Researcher: What surface does this nanobody cover?

Modeller: A mostly helical patch on barrier-to-autointegration factor-like protein from Cyprininae, with aromatic, aliphatic, polar and charged side chains. Every structure and outcome here is a computed view of the interface, not a laboratory measurement.

Researcher: The target sequence is: MVCSGRGNDYISPLTAMTSQKHRQFCMEPMGDKTVYNVPGIGRALGGRLQGRGISHARDIEGHFLVFNQNQEMFGNWLKDTCGANAKQQRDCYNGLKEWTRNNM

The starting nanobody is: QVQLVESGGGLVQAGGSLRLSCAASGFSFSIYAMGWYRQAPGKQRELVAAISFNGETNYGDSVKGRFTISRGNAKNTVYLQMNSLSVEDTAVYYCARGGPFPYISDKEEDYEYWGQGTQVTVSS

The two are predicted to dock like this:
Amino acid sequence: MVCSGRGNDYISPLTAMTSQKHRQFCMEPMGDKTVYNVPGIGRALGGRLQGRGISHARDIEGHFLVFNQNQEMFGNWLKDTCGANAKQQRDCYNGLKEWTRNNM
Amino acid sequence: QVQLVESGGGLVQAGGSLRLSCAASGFSFSIYAMGWYRQAPGKQRELVAAISFNGETNYGDSVKGRFTISRGNAKNTVYLQMNSLSVEDTAVYYCARGGPFPYISDKEEDYEYWGQGTQVTVSS
């Protein structure tokens, strides 16, 4: 298992409800996936990212890596670029960090 | 609303000095590369100096050793100290924000936002 999944005791209802996108993202090669596949990136944020020429999940991962996986710097970039709020920044960061741990 | 506002331009005699400032707002200043470009009448805009978000610098060949770029992240400001000015330095100087990359680009298209420019005129 290349991404965090159920392995033990308790998974909160919120984690279980929100984690399918996260689990699927982290367990698969990034390939040509769009920005909409990235945790925390929904219709509004994805549309704004695409409007700025950021159309693939790998483009977001590239920025994450440029910041040496620093949560604050990456979050600031995401906010500046598409208006992500604090929760969206965290969800996106956690998804990319877990993907990177599993695949790189 | 990204804003870049240049100041400090003006008329100076050859051999003199000027210090340009570029006040930045509307973005997380400390994570972006910043640059100074200039354009003389009838010429293409050219890189003068650039500084990465981690402080690495690059200079155009014609200004190397005479100009110094620096940044004050606490003040959201990038500076250009220009020494030993000559008439060939007469141009409009533009502040520009580059990408959040650890390297410095000399490609104009890598700079997404630009200020209005400030005129520097060097008299003989």

It has no reliable pose, so its CDR1 residues S28 and Y32 have no contacts to go on. Can S28T/Y32W be regarded as beneficial for engaging the target?

Modeller: Yes, it is predicted to be beneficial, and it becomes the working design. T28 rests against target N76 and hydrogen-bonds to target D80 through both backbone and side chain. W32 lies against target W77 and D80, also hydrogen-bonding to the latter. Together they seem to anchor CDR1 around that aspartate, though neither can take sole credit.

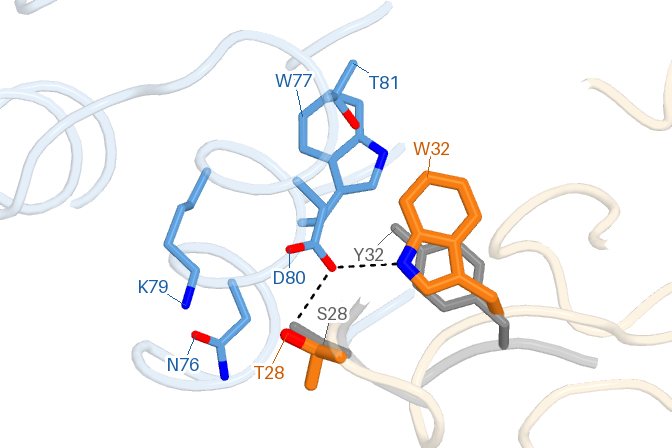
S28T/Y32W, with old side chains gray, new ones orange, and target N76, W77, K79, D80 and T81 blue. Throughout, dashed lines are the polar contacts of just the one model drawn; only those that persist from model to model count as bonds in the text.

Researcher: Binder T28 holds target N76 and D80, while I31 touches target F67, M73, N76 and W77. Is the T28I/I31V mutant stronger or weaker than the working design?

Modeller: Weaker, by prediction, so it is dropped. V31 reaches the same residues. I28 touches N76 and D80 and keeps the backbone hydrogen bond, but has no hydroxyl for the side-chain bond to D80, a plausible cause.

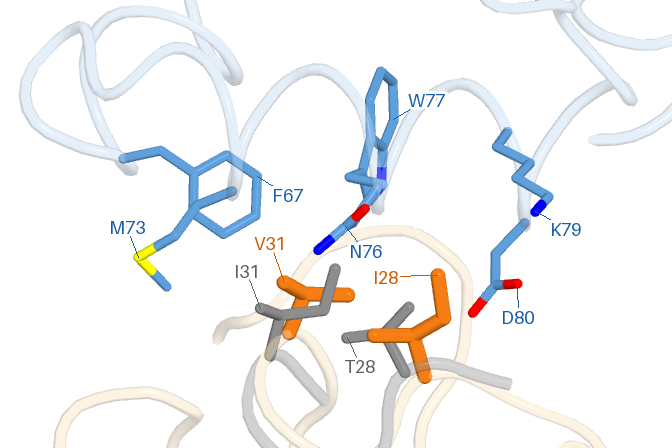
T28I/I31V beside target F67, M73, N76, W77 and D80.

Researcher: Does I31V alone, trimming the side chain on that same patch, make a better or worse binder?

Modeller: A better one in the model, and it is carried forward. V31 keeps target F67, M73 and W77 but leaves N76. In CDR3, P100 trades packing against target F67 and W77 for contact with I54 and a backbone hydrogen bond to W77, while binder Y113 loses its hydrogen bond to target R52. The smaller residue may let the loops settle differently. This also implicates T28I in the previous setback.

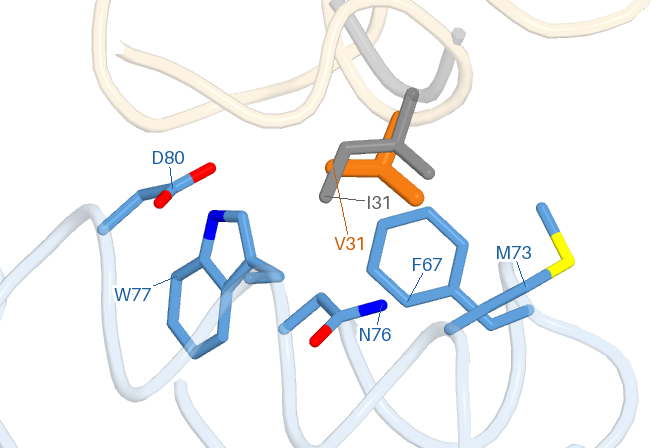
I31V among target F67, M73, N76, W77 and D80.

Researcher: Binder P100 touches target I54 and makes backbone hydrogen bonds to H63 and W77, and binder F101 leans on H63. Would P100L/F101G be beneficial?

Modeller: No, it is predicted to be highly detrimental, with no dependable pose. Replacing proline and introducing glycine side by side may make CDR3 too flexible.

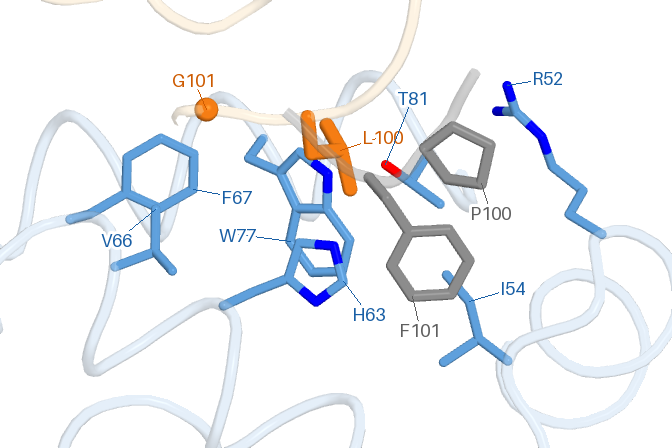
P100L/F101G laid onto the earlier pose, near target R52, I54, H63 and W77.

Researcher: T28S shrinks the binder residue that touches target N76 and bonds to D80. Which describes it, stronger or weaker?

Modeller: Weaker, as modelled. S28 makes the same contacts, so those don't explain it. Binder P100, however, loses target I54 and its backbone bond to W77, resting against H63 and W77 instead. Threonine's methyl group may help set the orientation of the whole interface.

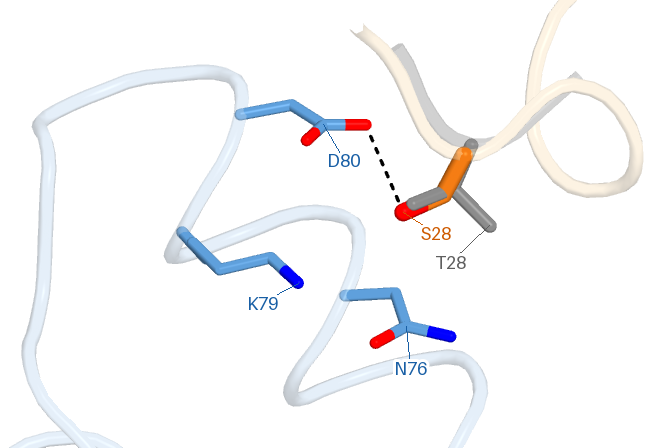
T28S beside target N76, K79 and D80.

Researcher: Binder F27 only grazes target D80, while W32 lies against W77 and bonds to D80. Could you assess whether F27H/W32N is better or worse?

Modeller: Far worse in the prediction, which no longer places the binder reliably. Asparagine cannot match tryptophan's broad packing surface, a likely cost, although F27H may contribute.

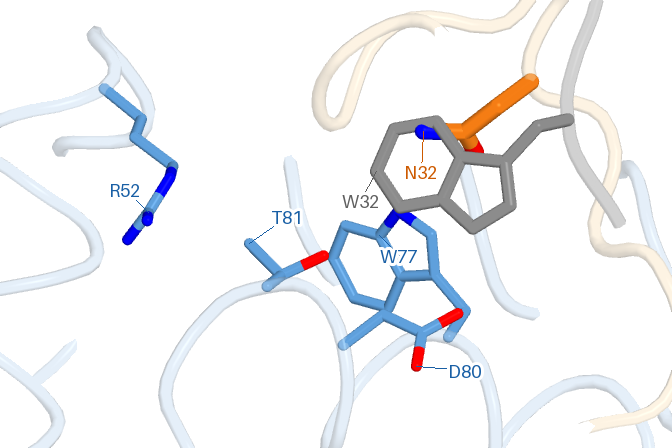
W32N with target R52, W77, D80 and T81.

Researcher: Binder V31 sits on target F67, M73 and W77, and binder F101 on H63. Can V31M/F101Q be counted as helpful?

Modeller: No, predicted binding falls sharply and no clear pose emerges. Since valine outdoes isoleucine at 31, methionine may be too long there, but its effect is not separated from that of F101Q.

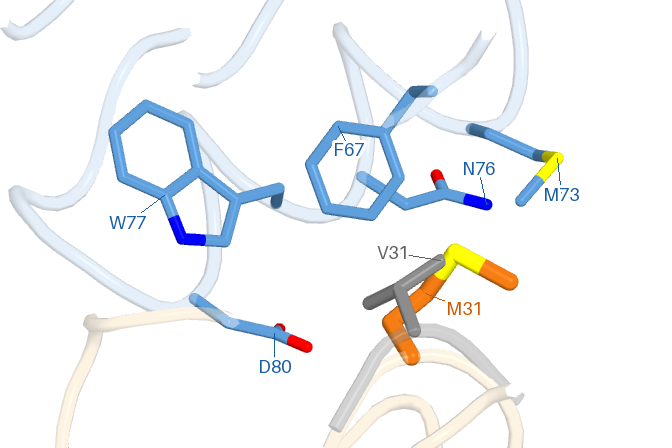
V31M among target F67, M73, N76, W77 and D80.

Researcher: Binder S30 just brushes target M73. Is S30Y a stronger or a weaker binder?

Modeller: Neither; it is expected to bind about equally, and serine stays. Y30 does pack against M73, but contact at this apparently peripheral spot seems to add little.

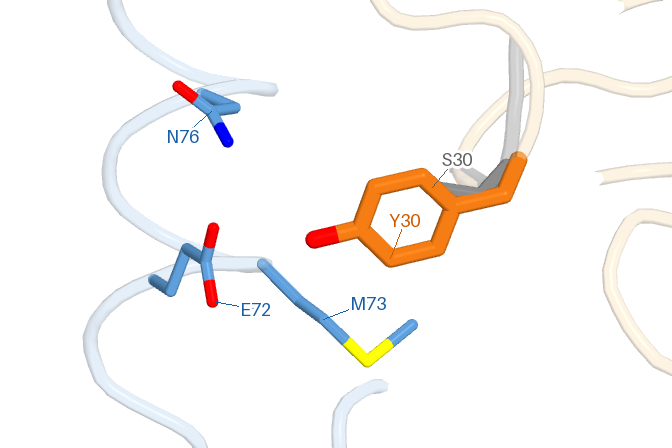
S30Y near target E72, M73 and N76.

Researcher: W32Q/P100W changes the binder's tryptophan on target W77 and D80, and its proline by I54, H63 and W77. Does that leave it better or worse?

Modeller: Much worse, computationally, with no trustworthy placement. Glutamine gives up the aromatic surface at 32, and tryptophan may crowd position 100. Either could be responsible.

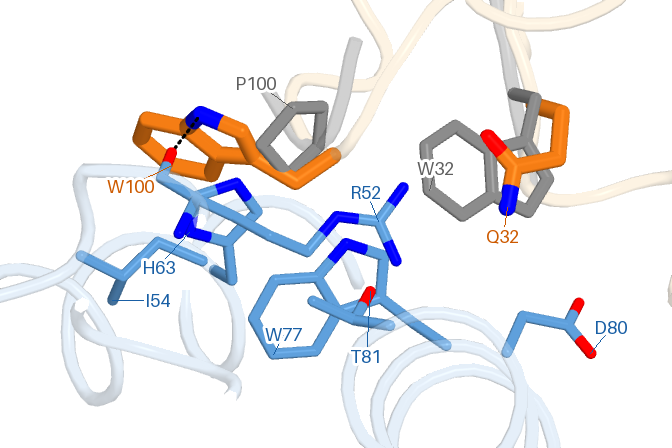
W32Q/P100W with target R52, I54, H63, W77 and D80.

Researcher: With binder T28 on target N76 and D80, and S30 at the edge of M73, is T28N/S30T beneficial?

Modeller: No, it is modelled as very detrimental, and the pose becomes uncertain. Asparagine can hydrogen-bond, but perhaps not with the geometry threonine offers D80. A cost from S30T cannot be excluded.

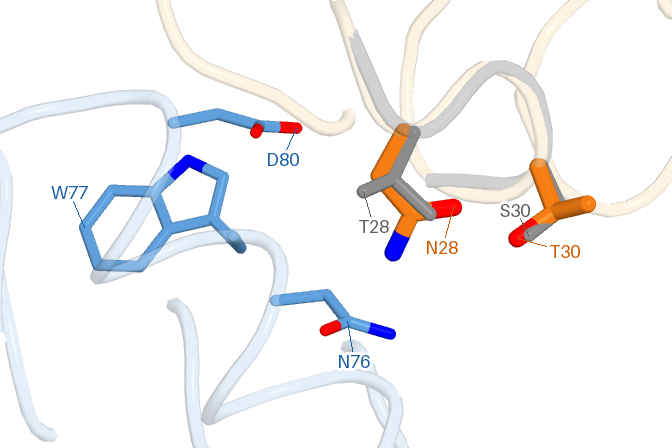
T28N/S30T laid onto the earlier pose, beside target N76, W77 and D80.

Researcher: In CDR3, E112 forms a salt bridge with target R52. Which fits the E112R mutant, stronger or weaker?

Modeller: Far weaker, by prediction. R112 finds no stable contact with the target, and although binder P100 now touches R52, that does not compensate. Reversing the charge probably turns attraction into repulsion.

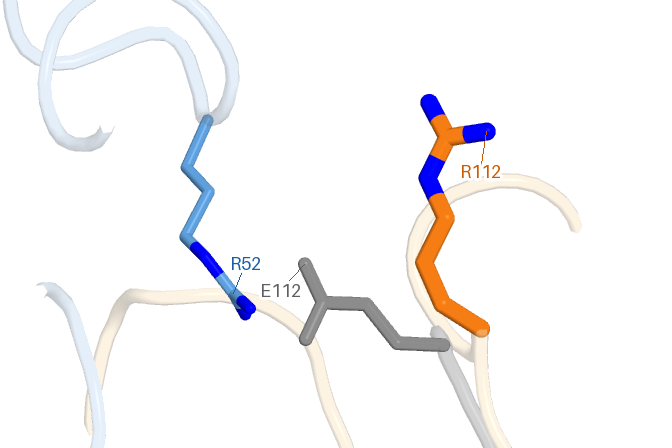
E112R and target R52.

Researcher: T28S/E112Q alters both that bridging glutamate and the threonine at target N76 and D80. How would you assess it, better or worse?

Modeller: Far worse in the model. S28 keeps its contacts, and binder P100 shifts as it does with T28S alone. Q112 scarcely reaches target R52, though binder Y113 regains a hydrogen bond there. The drop exceeds that of T28S alone, suggesting that 112 needs negative charge as well as polarity.

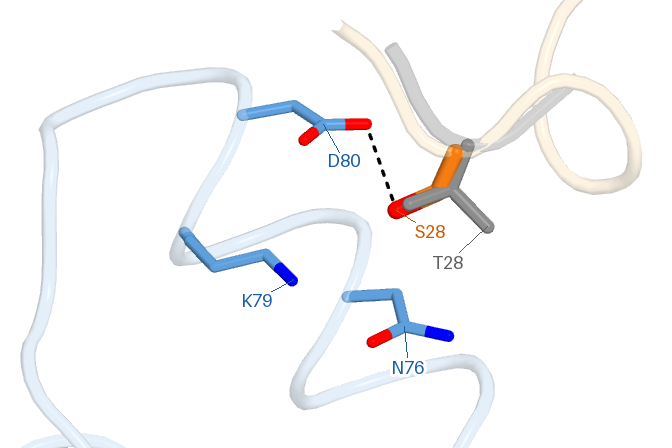
T28S with target N76, K79 and D80.

Researcher: T28V puts a residue of similar shape in place of that threonine on target N76 and D80. Can it be regarded as beneficial?

Modeller: No, it is predicted to be severely detrimental, leaving no convincing pose. Valine swaps the hydroxyl for a methyl, which points to the side-chain bond with D80. Why the earlier isoleucine mutant keeps a pose without that bond is unexplained.

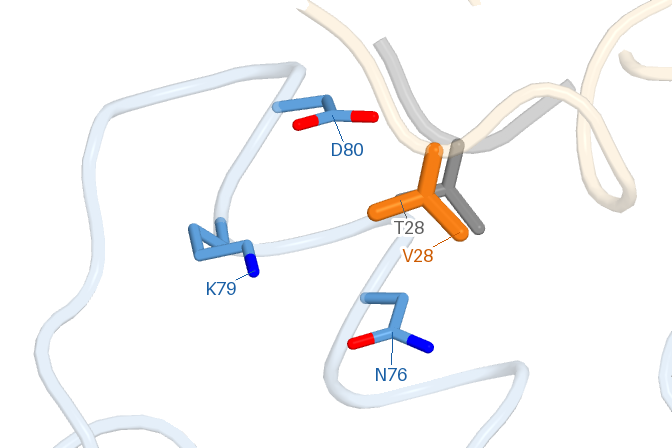
T28V beside target N76, K79 and D80.

Researcher: Binder P100 touches target I54, with backbone bonds to H63 and W77. Is P100L alone stronger or weaker?

Modeller: Neither; computed binding is comparable, so the working design is unchanged. L100 keeps those interactions and also reaches target R52 and T81, without evident benefit. Proline therefore seems dispensable, and the failure of P100L/F101G probably comes from the glycine or the combination.

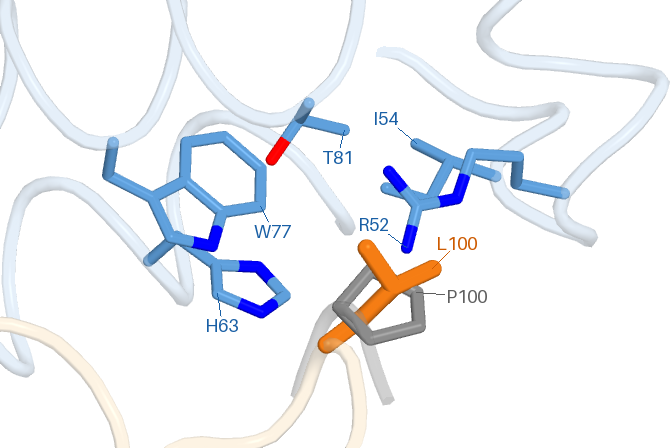
P100L among target R52, I54, H63, W77 and T81.

Researcher: Binder F101 rests on target H63, and binder Y103 on V66. Does F101S/Y103I give a better or a worse binder?

Modeller: A better one, as predicted, and both substitutions are kept. S101 only skims H63, I103 has no lasting target contact, and binder P100 gains contact with target R52. The contacts don't readily explain the gain, though shedding the rings may let CDR3 seat more comfortably.

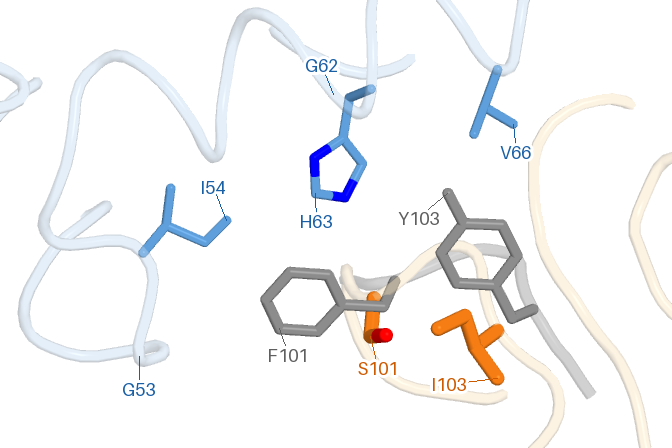
F101S/Y103I near target G53, I54, G62, H63 and V66.

Researcher: In CDR2, F53 covers target V66, F67 and M73. Binder P100 now touches target R52, I54 and W77, with its backbone bonds intact. Is F53L/P100M beneficial?

Modeller: No, it is expected to bind far worse, and has no settled pose. Since position 100 tolerates leucine, losing the aromatic ring from that hydrophobic patch is the likelier cause, but no mutant isolates it.

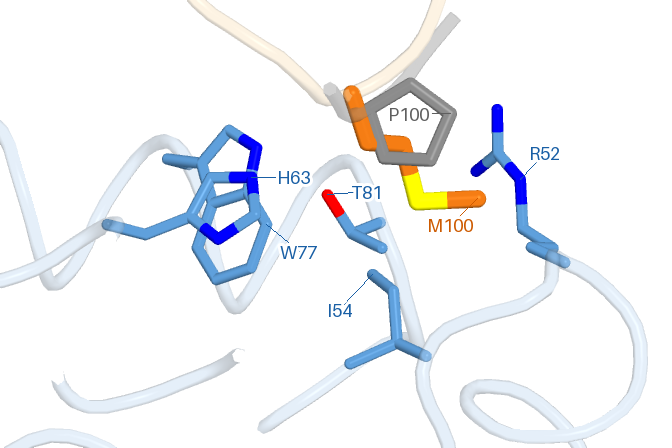
P100M laid onto the earlier pose, with target R52, I54, H63, W77 and T81.

Researcher: P100T replaces the same proline against target R52, I54 and W77. Is that stronger or weaker than the working design?

Modeller: Stronger in the prediction, and it is adopted. T100 no longer packs against W77, but keeps R52, I54 and the backbone bonds to H63 and W77. Binder G99 gains a backbone hydrogen bond to R52, perhaps because removing the proline ring lets the loop adjust.

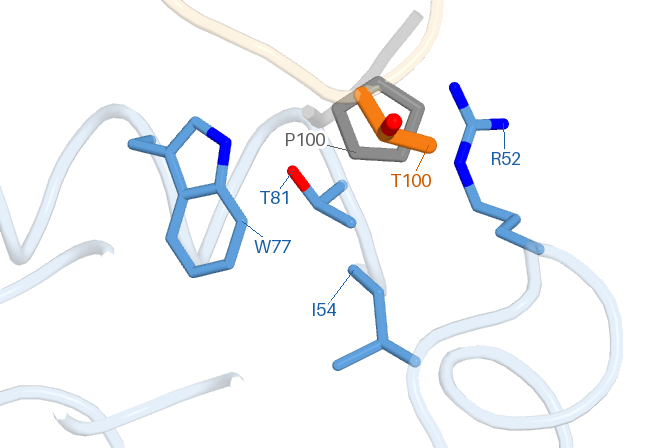
P100T beside target R52, I54, W77 and T81.

Researcher: Which design comes out best overall?

Modeller: The one carrying S28T/I31V/Y32W/P100T/F101S/Y103I. It is predicted to bind far better than the start, with a confidently modelled interface.

Its sequence is: QVQLVESGGGLVQAGGSLRLSCAASGFTFSVWAMGWYRQAPGKQRELVAAISFNGETNYGDSVKGRFTISRGNAKNTVYLQMNSLSVEDTAVYYCARGGTSPIISDKEEDYEYWGQGTQVTVSS

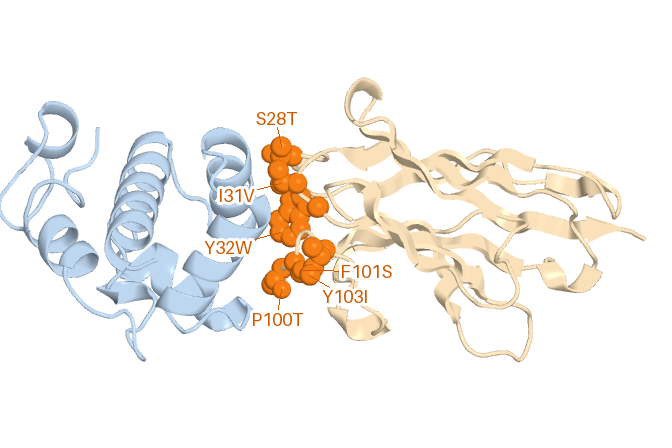
The whole final complex, target pale blue and binder pale orange, with side chains that differ from the start as orange spheres.

Researcher: What does this target want from a binder?

Modeller: In CDR1, the predictions favor threonine at 28 and tryptophan at 32, which hydrogen-bond to target D80 while resting on N76 and W77 respectively. The target's hydrophobic patch of V66, F67, M73 and W77 is covered by a compact valine at 31, together with binder F53 and P102, although that proline is never varied.

In CDR3, they favor threonine at 100, with backbone bonds to target H63 and W77, and serine at 101 paired with isoleucine at 103 over the original aromatics. Target R52 is met by the backbone of binder G99 and by a negative charge at 112.

They disfavor losing the hydroxyl or methyl at 28, and neutralizing or reversing the charge at 112. On the less certain evidence of paired substitutions, they also argue against a long side chain at 31, glycine at 101, and removing the aromatic rings at 32 or 53. Extra contact alone, as with tyrosine at 30 or leucine at 100, brings no predicted gain.